# Mutating a nanobody against a GNAT acetyltransferase

The target is a GNAT superfamily N-acetyltransferase from Actinomycetes.

Target sequence: MSTNDVVIRRANTSDASAVAEVWLRSYTAALPTVRRAHADEQVRDWFLHVVVPSRETWVATVAGSVVGVMVLDGDHLDQLYLDPSWRGRTIGDRFVALAKERRPGGLELWTFQVNGPAQRFYGRHGFVAVERTDGSGNEEREPDVRYVWRPEPGGLRDDRRG

Starting nanobody, numbered sequentially along the chain: QLQLVESGGGLVQPGGSLRLSCAASGFTFEDSDMAWVRQPHGKGLEYIATIADNGSFKWYSDSVKGRFTISRDNAKNTLYLQMNSLKPEDTAMYYCAKTHSSTFAHWRLTYKGQGTQVTVSS

In silico complex, binder last:
Amino acid sequence: MSTNDVVIRRANTSDASAVAEVWLRSYTAALPTVRRAHADEQVRDWFLHVVVPSRETWVATVAGSVVGVMVLDGDHLDQLYLDPSWRGRTIGDRFVALAKERRPGGLELWTFQVNGPAQRFYGRHGFVAVERTDGSGNEEREPDVRYVWRPEPGGLRDDRRG
Amino acid sequence: QLQLVESGGGLVQPGGSLRLSCAASGFTFEDSDMAWVRQPHGKGLEYIATIADNGSFKWYSDSVKGRFTISRDNAKNTLYLQMNSLKPEDTAMYYCAKTHSSTFAHWRLTYKGQGTQVTVSS
């Protein structure tokens, strides 16, 4: 199945349920050892009442079905989740490219240290780990890591050429 | 400069009530998710209540659900915690916290105030 069939667009209220289900499936597949602080219904309520109405939320769709979600809040890449069957097909790359376009001044995010695939993914996209914790500052009490992306500043340009 | 200043703690008998306040400055309060976290002496931090920036979503831990109410007044940059039916196990340092969801939909503490002590004792 070609990624050319993937449409990335802003979410609307009717997407909230599908977005939450993608999140729940993706989290379970990626983080089987992390005990979630919030029940499934709280996650659904969060997407319906907070994320979709008040955060910059993008969905990836295939034939009208939501297969991925990205959420930006300020300079934070809050959420990036793909349906497990759609991972590894450049949809994540397209989301990160969009995030950088939407936040050209920089991005930051947190991910759990046990999530090796996520850390490798963000590293490939120029995010740099800047802080690791023992997890005492998050609800799951799971060690996490903060990643930061900054646009490449123009280095000092050599203007001696004429 | 970012500041979170808690007040309203004190000594109260079991079954009593207290109202905590948190004055916020140095950031755009109405754009931030906020939480109350507590730390019993010698124990780790516990998230007990959270509220979304627009106030449309509130969450409570099982230990306080039905007894505590989180609220916010974005015009006054103030976060509140109404604590009713207090129990000895609610004794802790209570902190106002600026939080942010992570890529995994959990609230991540970014700043916490100095705290206000709540002691529930007969």

Every structure and binding outcome here comes from prediction rather than measurement.

## 1. What does p.Trp59Gln do?

The variant scores about level with its parent, the starting nanobody, which stays in place. Trp59 rests against target His38 and Gln42, whereas the smaller glutamine only grazes them. A large ring seems dispensable here.

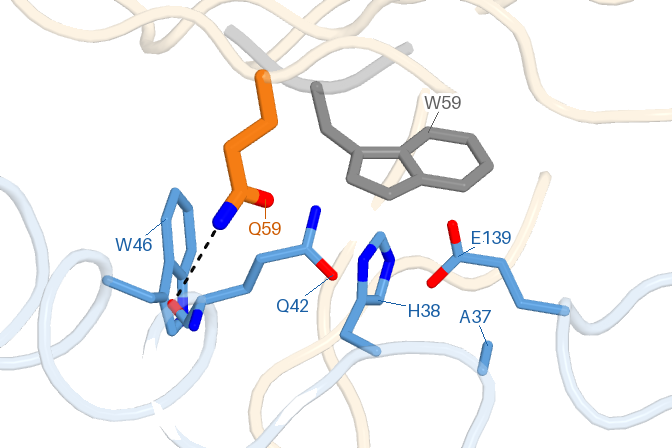
The p.Trp59Gln site, with the old side chain in gray, the new one in orange and target residues, including His38 and Gln42, in blue. These views use one predicted model apiece and draw its polar contacts as dashes; a bond that most other predictions lack is treated as absent in the text.

## 2. How does p.Asp53Thr+p.His100Pro+p.Trp107Tyr fare?

Predicted affinity falls sharply, and the variant cannot be placed reliably. In the parent, Asp53 forms a salt bridge with target Arg55, His100 meets target His76, and Trp107 lies against target His38, Trp46 and Glu139. Lost charge, a proline-constrained backbone or the smaller ring could each contribute.

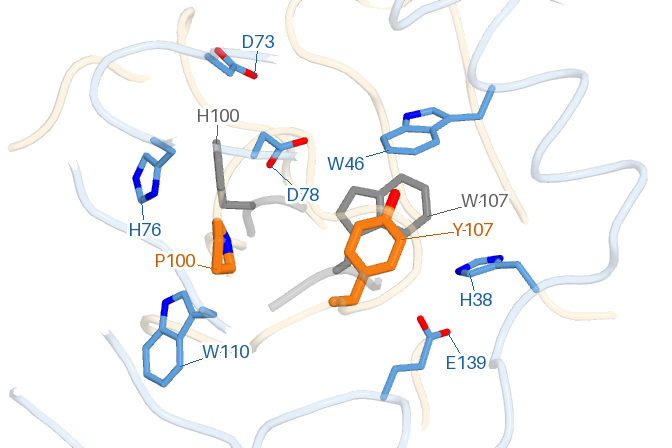
The p.Trp107Tyr and p.His100Pro sites, with target Trp46, His76 and Glu139.

## 3. Does p.Ser56His make a difference?

Predicted binding hardly changes, and the parent stays. Ser56 hydrogen-bonds to the backbone of target His49, while histidine makes only glancing contact, suggesting that this bond contributes little.

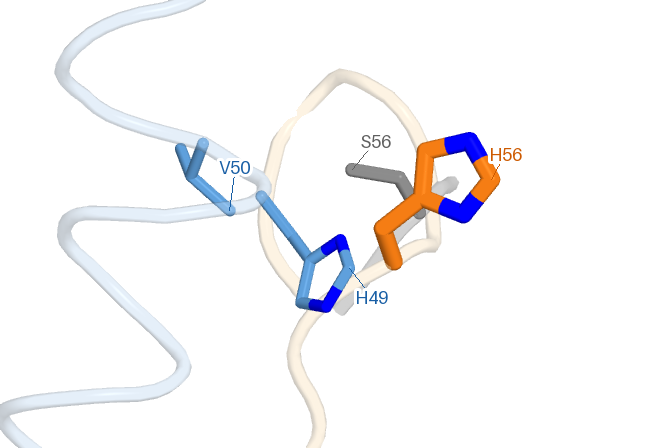
The p.Ser56His mutation beside target His49 and Val50.

## 4. What follows from p.Ala52Phe?

This mutation is predicted to destabilize the complex. Like alanine, phenylalanine touches target Trp46 and Val50, but binder Trp107 loses its packing with target His38 and Trp46, and binder Phe104 leaves target Tyr27. The added bulk probably disturbs the fit nearby.

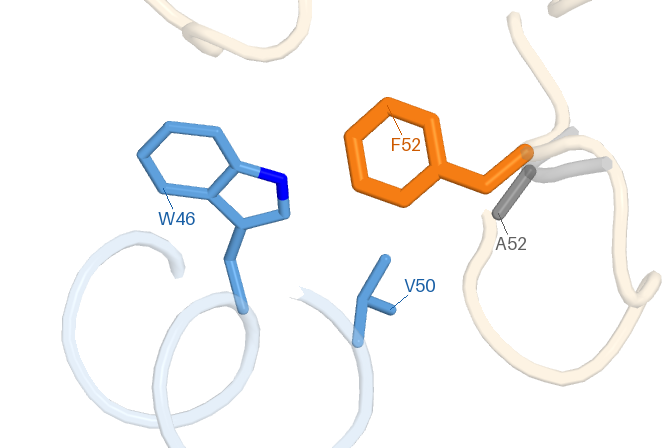
The p.Ala52Phe mutation with target Trp46 and Val50.

## 5. What happens with p.His100Asp?

It scores far below the parent and yields no trustworthy pose. His100 sits against target His76, near the target's Asp73 and Asp78, so an added carboxylate plausibly meets repulsion as well as giving up ring packing.

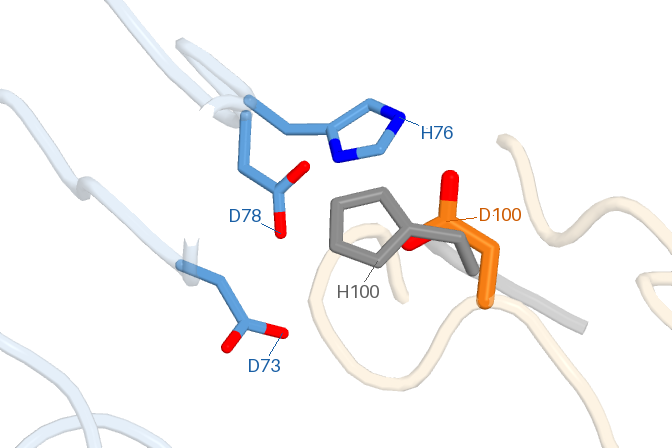
The p.His100Asp site with target Asp73, His76 and Asp78.

## 6. How does p.Ala52Gly+p.Ser56Lys+p.Leu109Gly compare?

The combination is expected to hurt binding. Gly52 loses alanine's contact with target Trp46 and only brushes target Val50. Lys56 finds no lasting partner in place of target His49, and Gly109 drops leucine's backbone hydrogen bond to target Gly137. Glycine's flexibility may loosen these sites, though no single mutation can be blamed.

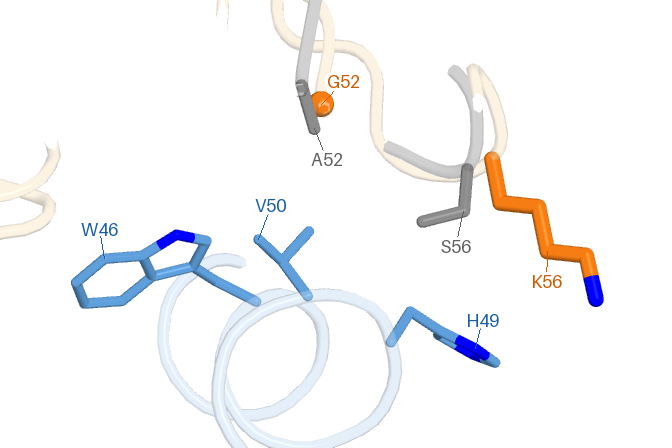
The p.Ala52Gly and p.Ser56Lys mutations near target Trp46, His49 and Val50.

## 7. What comes of p.Asp33Tyr+p.Thr103Arg+p.His106Phe?

These mutations are predicted to impair binding severely, leaving the pose uncertain. In the parent, Asp33 pairs with target Arg55, Thr103 bonds backbone to backbone with target Asp78, and His106 contacts target Phe112, Asn138 and Glu140. Losing the salt bridge or accommodating a long arginine might be responsible.

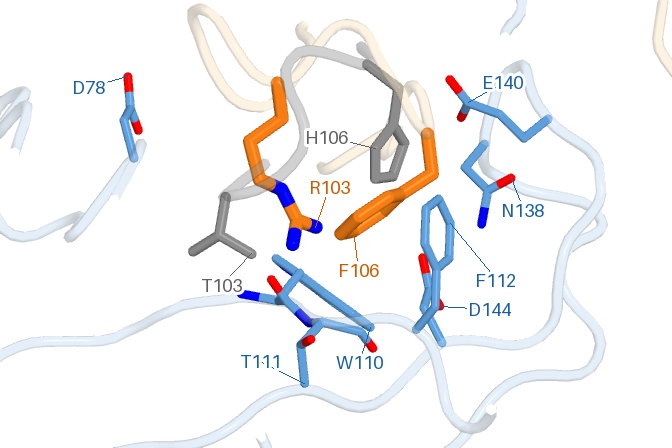
The p.Thr103Arg and p.His106Phe mutations overlaid on the parent's pose, with target Asp78, Phe112 and Glu140.

## 8. Where does p.Asn54Gln+p.Ser101Glu+p.His106Asn land?

It lands below the parent in predicted affinity. Ser101 hydrogen-bonds to target Asp78; glutamate instead engages target Trp46 and Arg55, while bringing its negative charge close to that aspartate. Asn106 keeps only target Phe112 among histidine's partners, and Gln54 loses already faint contacts. Repulsion and lost packing may outweigh the new salt bridge.

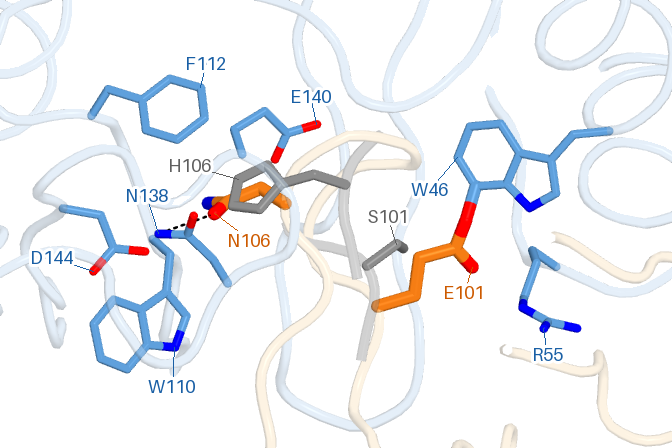
The p.His106Asn and p.Ser101Glu mutations with target Trp46, Arg55 and Phe112.

## 9. What is the effect of p.Ser101Thr?

The result is roughly a tie, so the parent remains. Threonine gives up serine's hydrogen bond to target Asp78. Meanwhile, binder Ser102 gains a bond to the backbone of target Trp110, and binder Phe104 moves from target Tyr27 and Tyr81 to Val43 and Trp46. The changes appear to cancel.

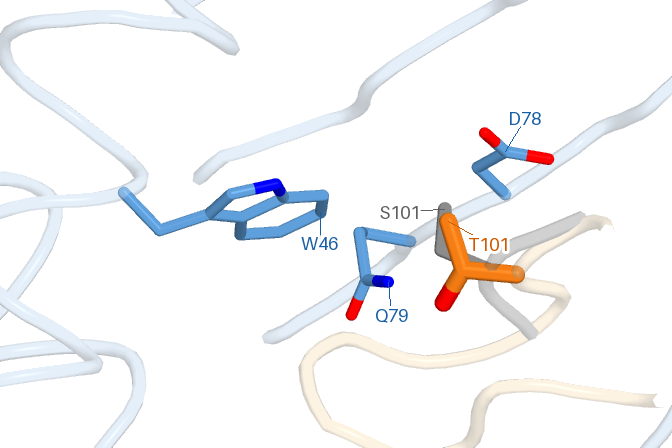
The p.Ser101Thr mutation among target Trp46, Asp78 and Gln79.

## 10. Does p.Phe104Tyr shift the prediction?

Predicted affinity holds about steady, and the parent is kept. Phenylalanine contacts target Tyr27, Tyr81 and Phe112. Tyrosine lies against target Trp110, Thr111 and Phe112 and hydrogen-bonds to target Asp144, apparently an even trade.

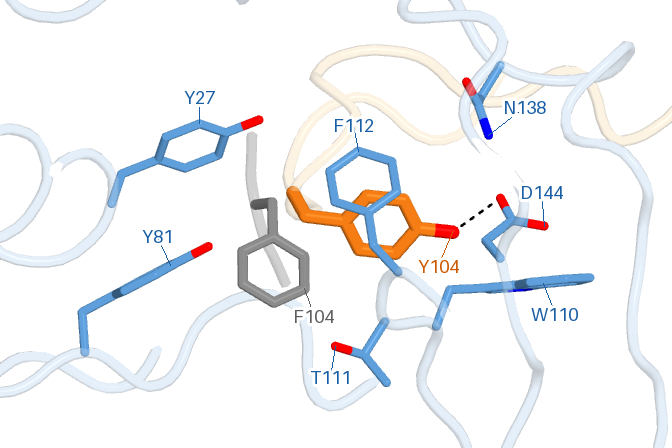
The p.Phe104Tyr mutation with target Tyr27, Tyr81, Phe112 and Asp144.

## 11. What does p.Phe104Gly do?

It is predicted to improve binding, and this variant becomes the parent. The ring's packing disappears, but the Gly104 backbone hydrogen-bonds to target Tyr81, and binder Thr103 gains bonds to the backbones of target Leu77 and Trp110. Glycine takes little room and adopts backbone angles that other residues resist, which probably lets the binder's loop settle against these target strands.

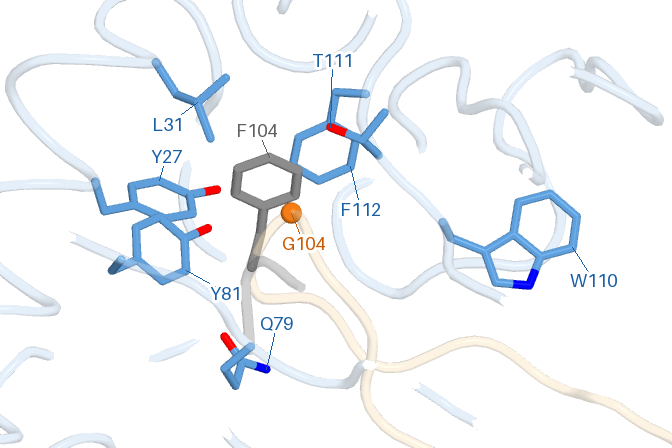
The p.Phe104Gly mutation with target Tyr27, Tyr81 and Trp110.

## 12. How does p.Trp107Phe fare?

The variant scores much like its Gly104 parent and is set aside. Phenylalanine loses target His38 but preserves the packing with target Trp46 and Glu139, along with backbone hydrogen bonding to the latter. The smaller ring seems sufficient.

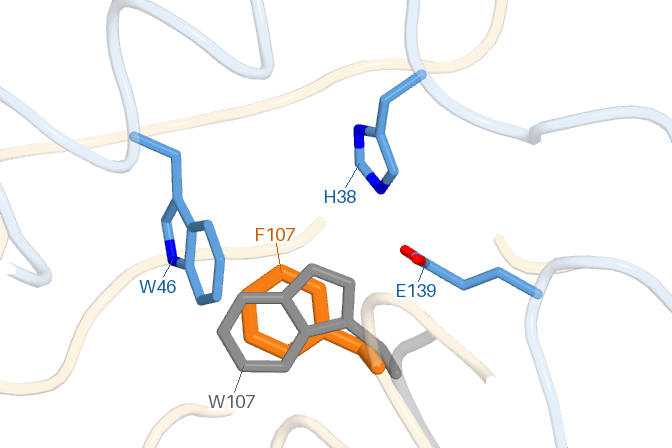
The p.Trp107Phe mutation beside target His38, Trp46 and Glu139.

## 13. What happens with p.His106Phe alone?

Predicted binding is essentially unchanged, so the parent stands. His106 only skims target Glu139 and Glu140, whereas phenylalanine nestles against target His38, Val43 and Trp46. The hydrogen bond to target Tyr81 passes from binder Gly104 to Thr103. These contacts do not explain why the extra packing brings no gain.

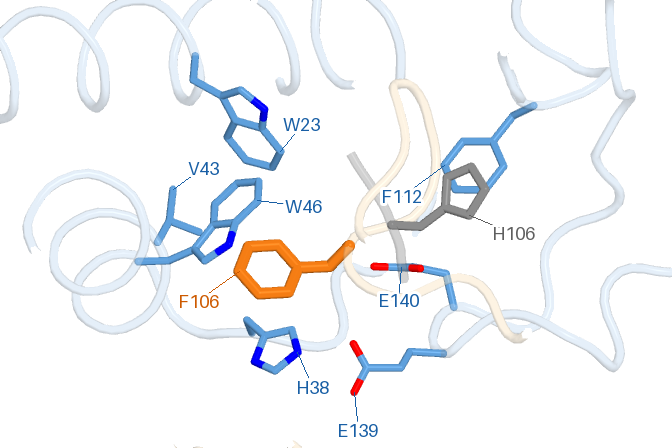
The p.His106Phe mutation with target His38, Val43, Trp46 and Glu140.

## 14. How does p.Asp33Trp+p.Trp107Leu+p.Arg108Met compare?

Predicted affinity drops steeply, and no dependable pose emerges. The mutations remove the charges that pair binder Asp33 with target Arg55 and binder Arg108 with target Asp144, plus the ring beside target Trp46. Any of these losses could matter.

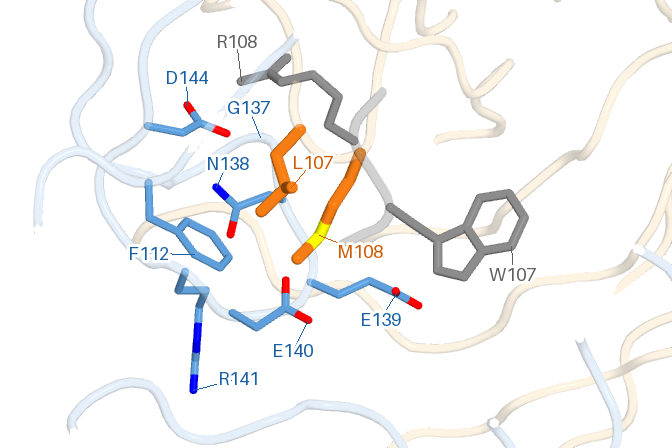
The p.Trp107Leu and p.Arg108Met mutations overlaid on the parent's pose, with target Gly137, Glu139 and Asp144.

## 15. What follows from p.Thr103Phe?

The mutation is predicted to impair binding. Thr103 hydrogen-bonds to the backbones of target Leu77, Asp78, Trp110 and Thr111 and touches target Tyr122. Phenylalanine exchanges all this for packing against target Gln79, suggesting that a rigid, nonpolar ring fits this polar site poorly.

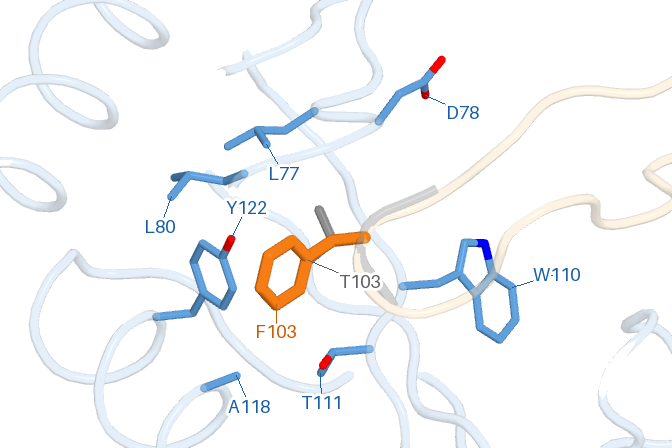
The p.Thr103Phe mutation with target Leu77, Asp78, Trp110 and Tyr122.

## 16. What follows from p.Thr103Gln?

Predicted affinity rises, and the mutation joins Gly104 in a new parent. Glutamine retains threonine's bonds to target Leu77, Asp78 and Trp110, though not Thr111, and binder His100 loses a bond to target His76. In return, Gln103 hydrogen-bonds to target Tyr122 and, through its backbone, to target Tyr81. Its flexible, amide-tipped side chain probably reaches farther while keeping the loop seated.

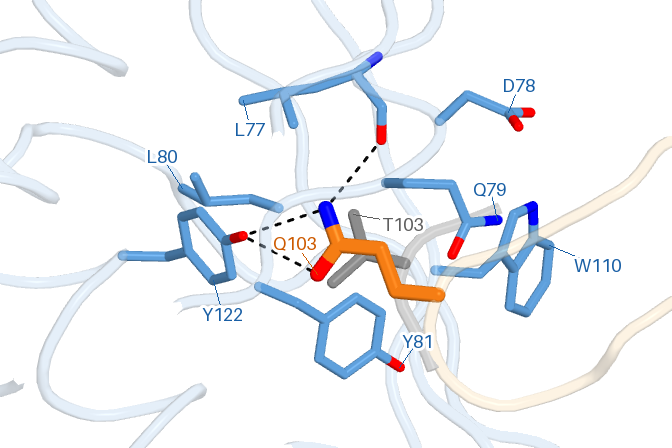
The p.Thr103Gln mutation with target Leu77, Tyr81, Trp110 and Tyr122.

## 17. What comes of p.His106Phe+p.Trp107Phe+p.Leu109Ile?

The variant scores far above the parent and is adopted. In this parent, His106 already contacts target His38, Val43 and Trp46; phenylalanine also reaches target Trp23, plausibly filling this largely nonpolar patch better. Phe107 keeps target Trp46 and Glu139 but releases target His38, which binder Phe57 picks up. Ile109 preserves leucine's backbone bond to target Gly137.

Each phenylalanine was neutral alone in the earlier parent, so the gain could reflect their pairing, the isoleucine or the presence of Gln103.

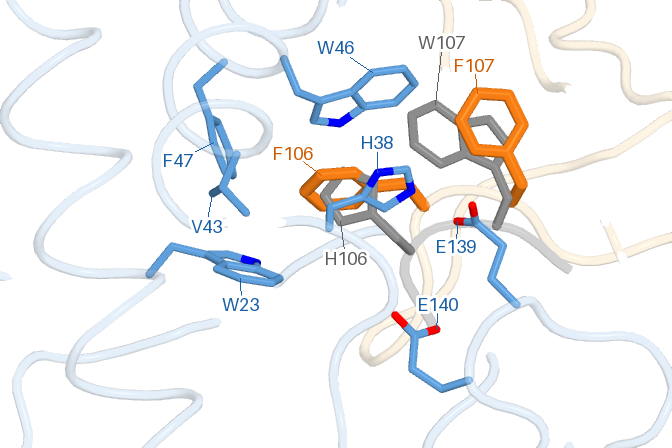
The p.His106Phe and p.Trp107Phe mutations with target Trp23, His38, Val43, Trp46 and Glu139.

## What does this target want from a binder?

The best design carries p.Thr103Gln+p.Phe104Gly+p.His106Phe+p.Trp107Phe+p.Leu109Ile. It scores far above the starting nanobody, with a confidently predicted interface.

Final sequence: QLQLVESGGGLVQPGGSLRLSCAASGFTFEDSDMAWVRQPHGKGLEYIATIADNGSFKWYSDSVKGRFTISRDNAKNTLYLQMNSLKPEDTAMYYCAKTHSSQGAFFRITYKGQGTQVTVSS

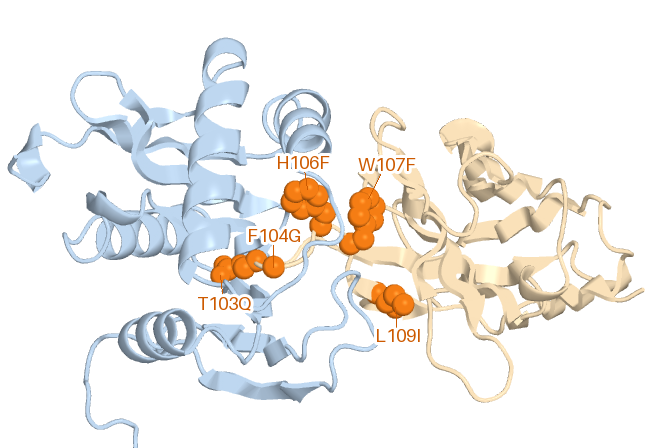
The whole final complex, with the target in pale blue, the binder in pale orange and side chains that differ from the start as orange spheres.

The predictions favor an interface carried by binder residues 100 to 109. His100 suits the acidic patch at target Asp73 and Asp78. Position 103 prefers a neutral hydrogen-bonding side chain, with glutamine the best tried, and glycine at 104 appears to help it meet the target's strands. Phenylalanines at 106 and 107, together with Ile109, suit the surface running from target Trp23 and Trp46 to the loop around target Gly137.

The favored designs also retain salt bridges from binder Asp33 and Asp53 to target Arg55, and from binder Arg108 to target Asp144, although none of these residues is mutated alone. Binder positions 56 and 59 look more forgiving.

The predictions argue against aspartate at binder position 100, bulky rings at 52 or 103 and, less certainly, negative charge at 101. Overall, they favor side chains that let the loop's backbone hydrogen-bond to the target, even at the cost of a large aromatic contact.